The target is an amidohydrolase from Alphaproteobacteria.

Target sequence: MQPARRLVRIAALALVIPLTACQGAPSSPHLITIAKPARAGEALIQGELAVVRGCVVVKGPRRNSTVLFDPGVTLLPSVEGLHDPHSGNDIPFGQRISGGGGFLRENAKGWPISDIERFYGVTIPAACPKDDIMRLRNMEVLEG

Starting minibinder: MFKNREELDEYLKKVFREYYENGKVKPSVEELKELLKEVEKAIKEDNDSEILQAMKDFLEELIKKKS

Predicted complex (target, then binder):
Amino acid sequence: MQPARRLVRIAALALVIPLTACQGAPSSPHLITIAKPARAGEALIQGELAVVRGCVVVKGPRRNSTVLFDPGVTLLPSVEGLHDPHSGNDIPFGQRISGGGGFLRENAKGWPISDIERFYGVTIPAACPKDDIMRLRNMEVLEG
Amino acid sequence: MFKNREELDEYLKKVFREYYENGKVKPSVEELKELLKEVEKAIKEDNDSEILQAMKDFLEELIKKKS
């Protein structure tokens, strides 16, 4: 006689517990580190350290630059940033930073991508900017 | 002797590709040492160049290997 009440039990079930575990952060950025220690230029580099389309970049006034980091630079997902062993700093993404480095390619001029990849033992993902590619070391967060 | 930086860069790329592809290069140790001097001279004029710094490391390693 009570057909209606029995249906309630189903509604209470975990149907609502969608496996939104799909939050499996596919947004972990690809960190490009060179295979062996190598010298780098010492130009002053300033810009915002950021993730764009899964690539760690430095945002400049006009263009984003793909960064090739030293060995030992690590991604800190829980902080959403990098640890730089040269400076000893943790650098959150979104922060304006300074460091020492230089461009292997700038505004589409410089070494061919394949030569860069061979020399440094890296693979630069297709989604990363290729018109501007730099080395960057000894990063610090710029205050204000 | 190179007429300009672009000519030096092109020659350095050629030497690097030859090594990467063949495991050896045609220039002798003495020719590599002269090339290294040219790279070091260029670094004095442009000490922020990533490419020149990379090529200096490469040439030093090559010279060590051939020596």

Every structure and binding effect described here is predicted by computation, not measured.

## Step 1: Ile51 and Lys56

In the binder's third helix, Ile51 rests against the target's Leu104 and Trp111, while Lys56 lies beside the target's similarly charged Arg39. What does Ile51→Pro/Lys56→Arg do?

Result: Predicted binding is improved, and this design becomes the current lead. Pro51 keeps the Trp111 contact, binder Ala54 gains one, and Arg56 still faces Arg39. The binder's Lys13 leaves Trp111, and its Asp48 loses a hydrogen bond to the target's Ala43 backbone. Proline may suit the first turn of a helix, but neither change is tested alone.

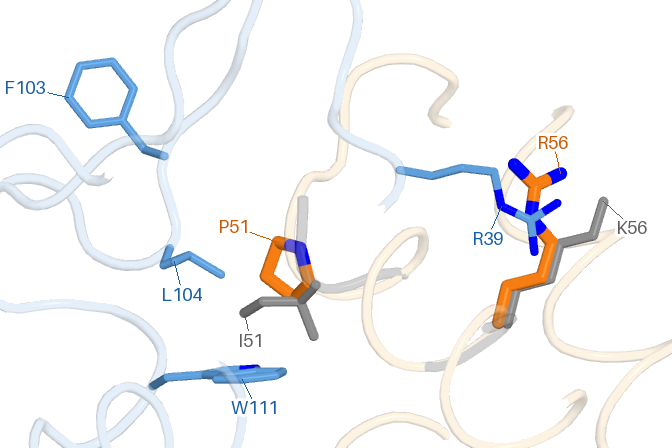
Ile51→Pro/Lys56→Arg near Arg39, Leu104 and Trp111, with old side chains in gray, new ones in orange and target residues in blue. In every panel, a dashed line is a polar contact in that particular model; the text counts only contacts that most of the models share.

## Step 2: Asp48

Binder Asp48, in the loop before helix 3, touches the target's Ala43. Does lengthening it with Asp48→Glu matter?

Result: The modelled interface improves, so Glu48 joins the lead. It still touches Ala43, and neighbouring Asn47 now hydrogen-bonds to the target's Glu42, although binder Phe16 loses contact with the target's Arg118. The longer side chain may let the loop settle more comfortably.

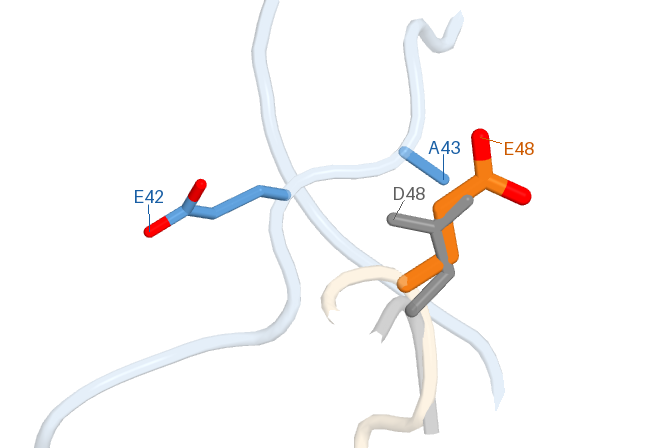
Asp48→Glu beside the target's Glu42 and Ala43.

## Step 3: Ser49

Next along the binder loop, Ser49 only grazes the target's Gly41. How does Ser49→Leu fare?

Result: Predicted binding is sharply reduced, and serine stays. Leu49 finds no lasting partner, and binder Asn47 lets go of the target's Glu42, though a few contacts form elsewhere. Serine just before a helix often caps it with a hydrogen bond, a possible role that leucine cannot fill.

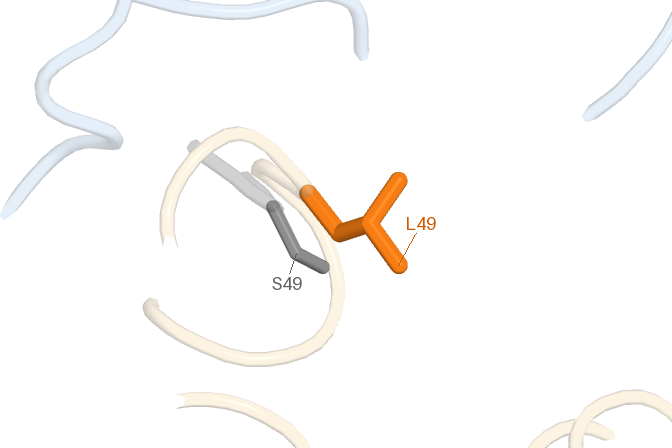
Ser49→Leu, with no target residue near enough to be drawn.

## Step 4: Ser49 and Glu50

Unlike lightly engaged Ser49, binder Glu50 nestles among the target's Ala40, Gly102, Phe103 and Leu104, hydrogen-bonds to the Gly41 backbone and forms a salt bridge with Arg135. What follows from Ser49→Tyr/Glu50→Thr?

Result: The modelled interface deteriorates badly, and the pair is dropped. The binder cannot be placed reliably, so there are no new contacts to interpret. Threonine lacks glutamate's reach and charge, but losing Ser49 was already costly, and either change could be responsible.

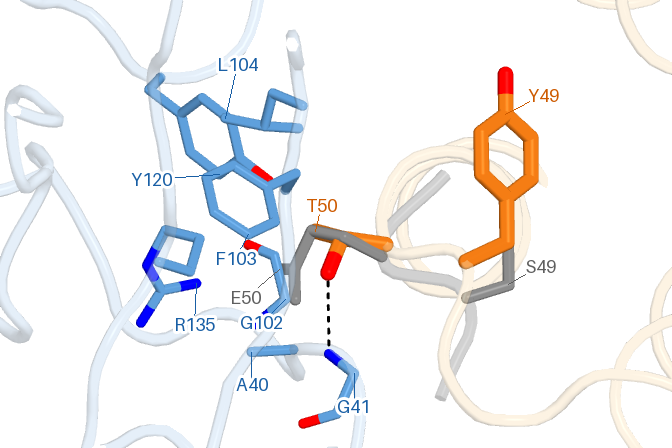
Ser49→Tyr/Glu50→Thr near the target's Ala40, Gly41, Gly102, Phe103, Leu104 and Arg135.

## Step 5: Glu48 and Asp57

Binder Glu48 touches the target's Ala43, and Asp57 in helix 3 holds the target's Arg39 by a salt bridge and a hydrogen bond to its backbone. What happens with Glu48→Arg/Asp57→Ala?

Result: The pair is predicted to impair binding and is not kept. Arg48 gains a salt bridge to the target's Glu106 and a backbone hydrogen bond with Phe103. However, Ala57 has no steady partner, and binder Asn47 loses the target's Glu42. These losses may outweigh the gains.

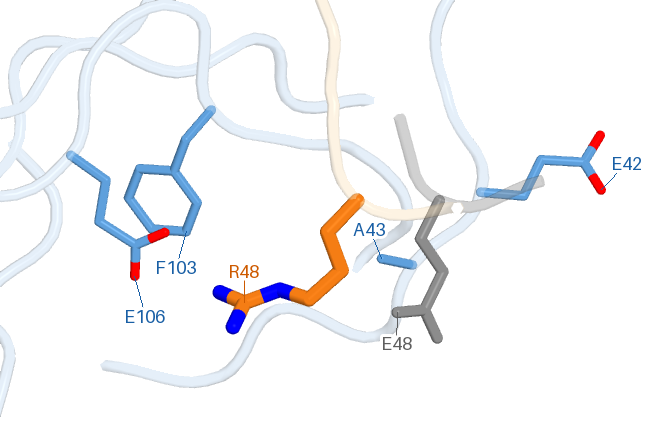
Glu48→Arg near the target's Glu42, Ala43, Phe103 and Glu106.

## Step 6: Lys13

In the current lead, Lys13 of helix 1 makes no consistent contact with the target. What is the effect of Lys13→Leu?

Result: Predicted binding is greatly improved, making this the new lead. Leu13 packs against the target's Trp111 and Asp115, and binder Phe16 shifts from Asp115 back to Arg118. A compact hydrophobic side chain probably covers the tryptophan ring better than a flexible, charged one. The gain comes even though binder Asn47 loses its hydrogen bonds to the target's Glu42.

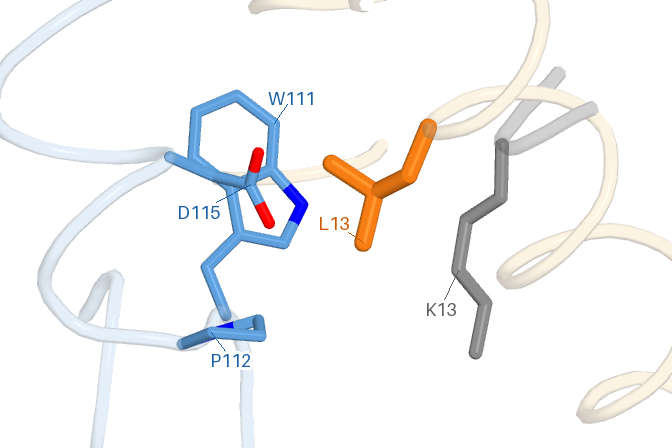
Lys13→Leu beside the target's Trp111, Pro112 and Asp115.

## Step 7: Phe58

The binder's Phe58, in helix 3, lies against the target's Phe119. How does the interface respond to Phe58→Ile?

Result: It deteriorates markedly in the model, so phenylalanine remains. Ile58 still reaches Phe119, but binder Arg17 now sits close to the target's Arg118, pairing two positive charges. The smaller, branched side chain probably cannot reproduce the fit between two aromatic rings.

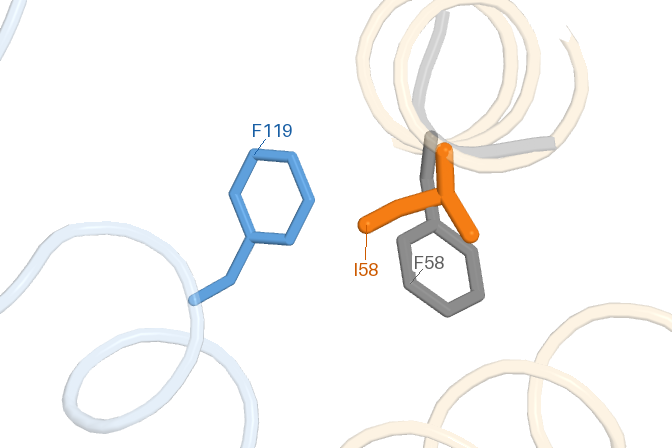
Phe58→Ile next to the target's Phe119.

## Step 8: Pro51

Binder Pro51 now touches both Leu104 and Trp111 on the target. What does a larger ring do here, with Pro51→Tyr?

Result: Predicted binding is much reduced, and the lead keeps proline. Tyr51 retains Trp111 but not Leu104. The binder's Phe16 and Phe58 also lose the target's Arg118 and Phe119, respectively, suggesting that the bulky ring pushes the helices out of position.

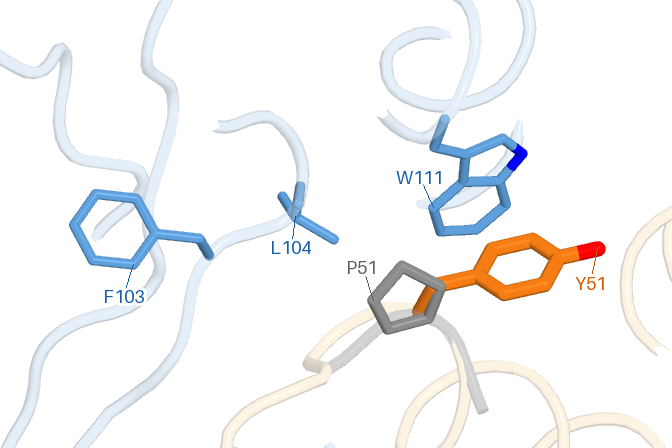
Pro51→Tyr near the target's Phe103, Leu104 and Trp111.

## Step 9: Asp57

Binder Asp57 forms a salt bridge with the target's Arg39. What comes of removing its charge with Asp57→Asn?

Result: Predicted binding is essentially unchanged, and the lead keeps Asp57. Asn57 only brushes Arg39, so this salt bridge seems to add little, perhaps because binder Glu60 pairs with the same arginine.

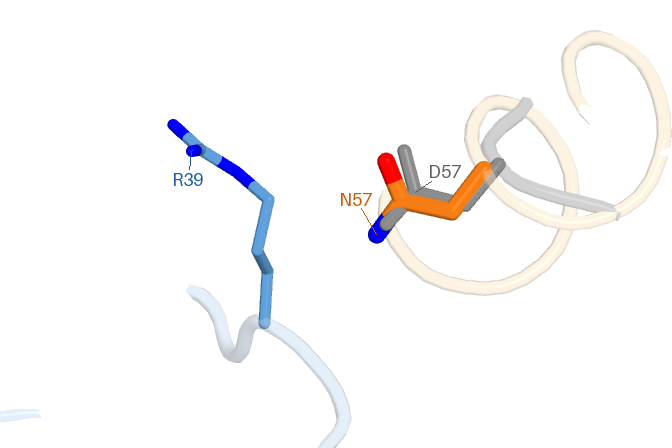
Asp57→Asn beside the target's Arg39.

## Step 10: Arg17 and Glu48

Arg17, in the binder's first helix, forms a salt bridge with the target's Asp115, while Glu48 sits against the target's Ala43. Where does Arg17→Gln/Glu48→Arg leave the design?

Result: The modelled interface deteriorates, and neither change is adopted. Gln17 hydrogen-bonds to Asp115 but cannot offer an opposite charge, and Arg48 touches only Ala43 this time. The lost salt bridge is a plausible cause, though Arg48 may contribute.

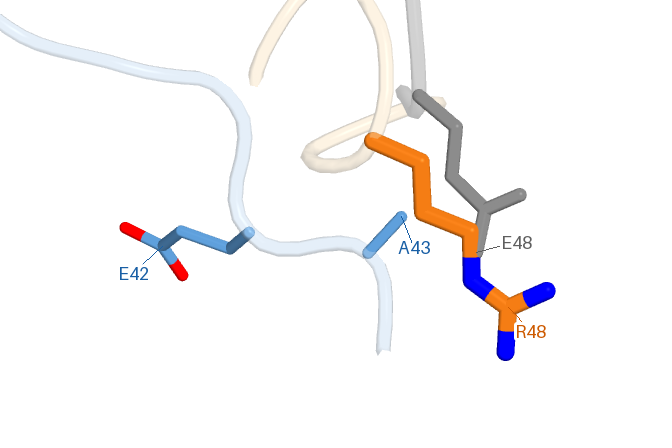
Glu48→Arg beside the target's Glu42 and Ala43.

## Step 11: Phe16 and Arg17

Binder Phe16 leans on the target's Arg118 and Phe119, next to the bridge from Arg17 to the target's Asp115. What does Phe16→Val/Arg17→Tyr bring?

Result: The pair is predicted to impair binding severely and is discarded. No trustworthy bound arrangement emerges. Removing an aromatic ring and a charge together may leave helix 1 too little to hold on with, but their effects cannot be separated.

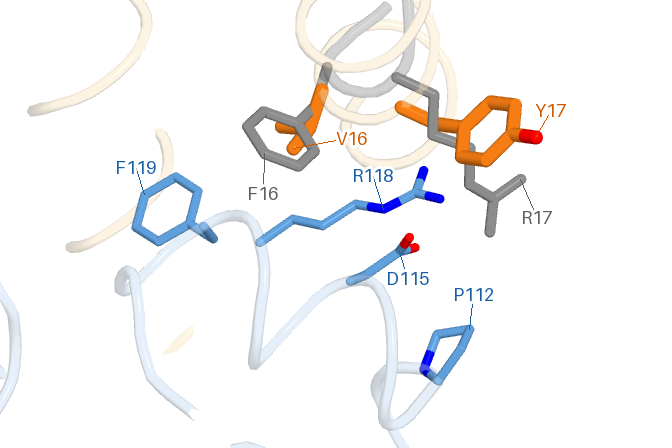
Phe16→Val/Arg17→Tyr near the target's Pro112, Asp115, Arg118 and Phe119.

## Step 12: Tyr20

Further along helix 1, binder Tyr20 rests on the target's Arg118. How does Tyr20→Ile compare?

Result: Predicted binding is reduced, so tyrosine stays. Ile20 touches the same residue, and the contacts alone do not explain the drop. An aromatic face may suit arginine's flat, charged tip better than an aliphatic side chain does.

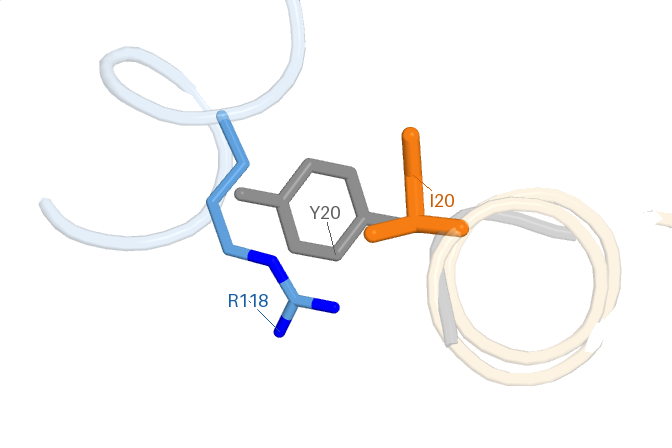
Tyr20→Ile against the target's Arg118.

## Step 13: Glu21

The binder's Glu21, also in helix 1, makes only glancing contact with the target's Arg118. Does Glu21→His make a difference?

Result: Predicted binding stays about level, and the lead is left as it is. His21 is just as loosely engaged, suggesting that this position lies at the fringe of the interface.

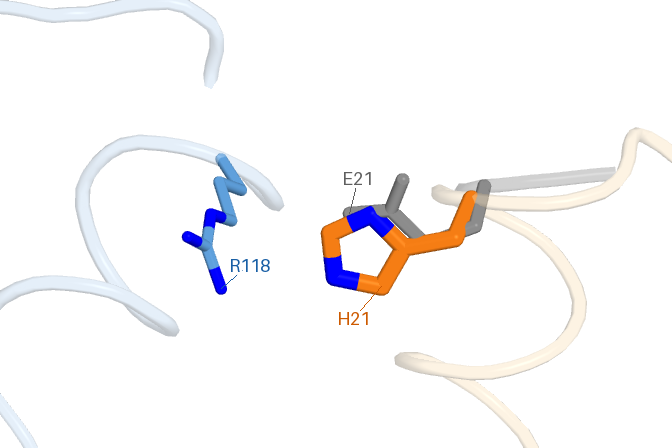
Glu21→His near the target's Arg118.

## Step 14: Leu13 and Arg17

Binder Leu13 contacts the target's Trp111 and Asp115, and Arg17 pairs with that same aspartate. What happens under Leu13→Lys/Arg17→Lys?

Result: The modelled interface deteriorates steeply, and both changes are set aside. Neither lysine holds a steady contact, and binder Phe16 loses the target's Arg118. Undoing step 6 could account for much of this, so the separate cost of Lys17 is unknown.

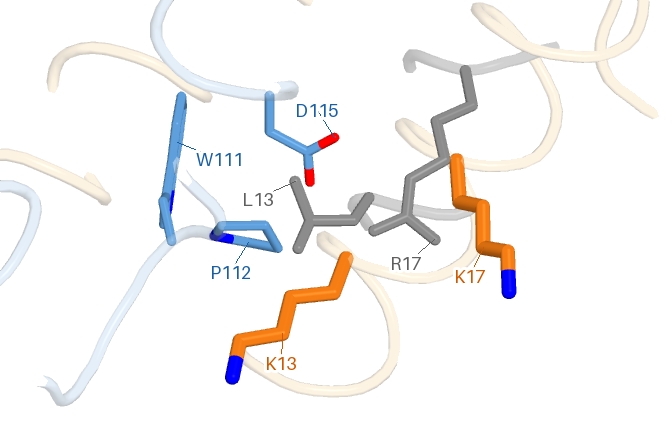
Leu13→Lys/Arg17→Lys near the target's Trp111, Pro112 and Asp115.

## Step 15: Leu13

The binder's Leu13 lies against one aromatic and one acidic target residue, Trp111 and Asp115. How does Leu13→Arg play out?

Result: Predicted binding is reduced, and leucine is retained. Arg13 keeps both contacts and adds a salt bridge to Asp115, while binder Asp9 gains a hydrogen bond to Trp111. As with lysine, the likely lesson is that hydrophobic cover matters more here than a complementary charge.

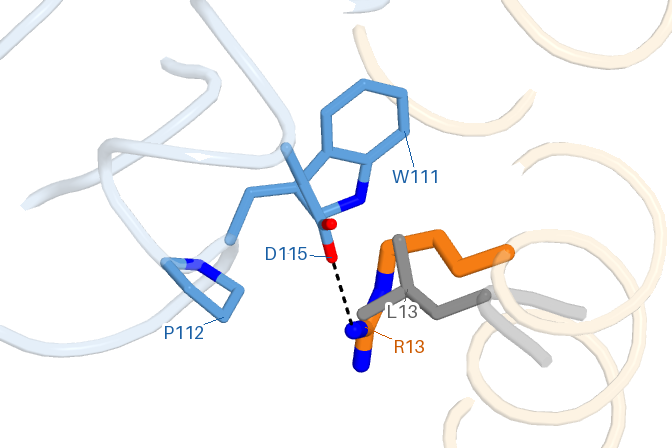
Leu13→Arg beside the target's Trp111, Pro112 and Asp115.

## Step 16: Tyr20 and Glu48

Binder Tyr20 and Glu48 touch the target's Arg118 and Ala43, respectively. What is the outcome of Tyr20→Trp/Glu48→Arg?

Result: This combination is predicted to impair binding, so the current lead stands. Trp20 stays on Arg118, and Arg48 again engages the target's Phe103 and Glu106. The added contacts leave the decline unexplained. All three designs with Arg48 fall behind, which casts suspicion on it, but each carries a second change.

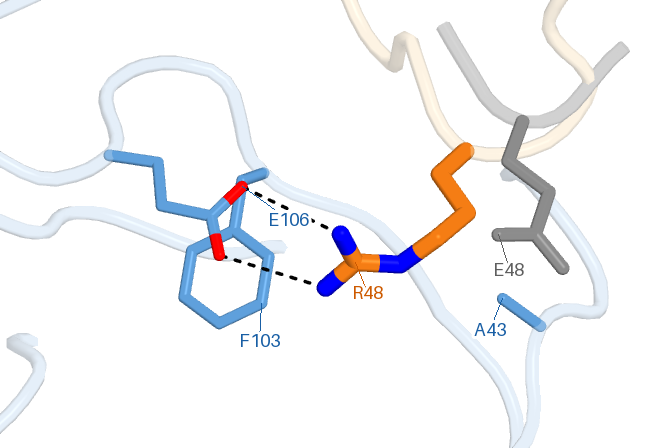
Glu48→Arg near the target's Ala43, Phe103 and Glu106.

## Step 17: Ala54 and Glu60

In helix 3, binder Ala54 fits against the target's Trp111 and Phe119, and Glu60 forms a salt bridge with the target's Arg39. What does Ala54→Pro/Glu60→Lys do?

Result: Predicted binding is heavily reduced, and the pair is rejected. Pro54 keeps Phe119 but loses Trp111, and Lys60 has no stable partner. Proline beyond the first turn may distort the helix, and lysine brings a positive charge toward Arg39. Either could contribute.

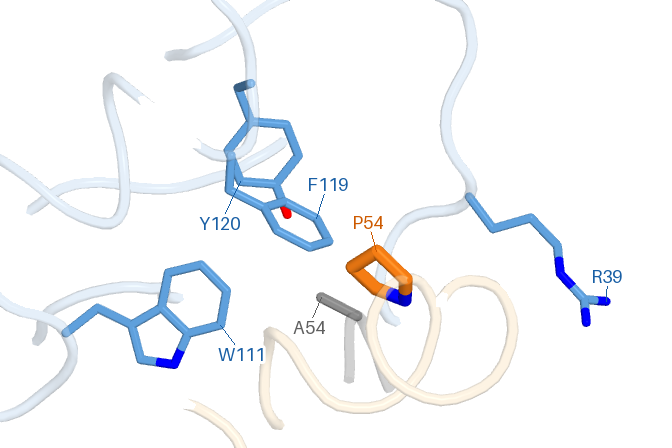
Ala54→Pro near the target's Arg39, Trp111, Phe119 and Tyr120.

## What this target wants

The best design is the lead from step 6, carrying Lys13→Leu/Asp48→Glu/Ile51→Pro/Lys56→Arg. Its interface is modelled with confidence, and its predicted binding is greatly improved over the start.

Final sequence: MFKNREELDEYLLKVFREYYENGKVKPSVEELKELLKEVEKAIKEDNESEPLQAMRDFLEELIKKKS

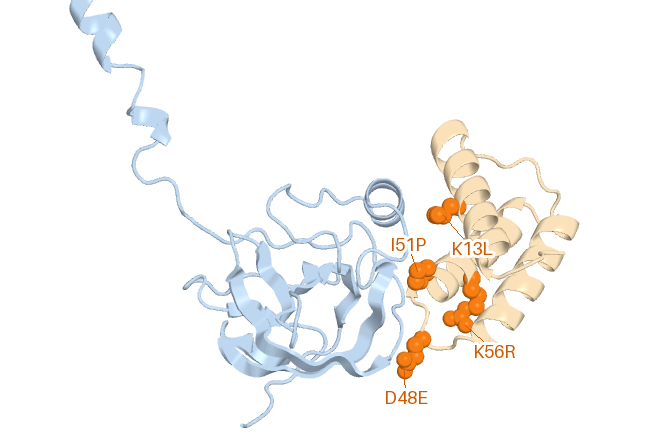
The final complex, with the target in pale blue, the binder in pale orange and side chains that differ from the start as orange spheres.

The predictions favor hydrophobic cover for the target's Trp111 and Phe119. On the binder, that means leucine at 13, compact residues such as Pro51 and Ala54, and an aromatic ring at 58, with Met55 also touching Trp111. Binder Phe16 and Tyr20 lie against the target's Arg118, and tyrosine is preferred to isoleucine at 20.

Around this core, the favored design keeps binder Arg17 paired with the target's Asp115, and Glu50 tucked beside the target's Gly41 and Gly102 to Leu104. Phe16, Arg17 and Glu50 are only ever changed alongside another residue, so their individual worth is uncertain. In the binder loop, the models prefer glutamate to aspartate at 48, and serine at 49. Binder Asp57 and Glu60 meet the target's Arg39, though asparagine is tolerated at 57, as is histidine at 21.

The predictions argue against a positive charge at binder position 13, bulky residues at 49 or 51, and isoleucine at 58. More tentatively, they disfavor arginine at 48 and the pairing of proline at 54 with lysine at 60. In these models, an extra salt bridge is no substitute for a close hydrophobic fit.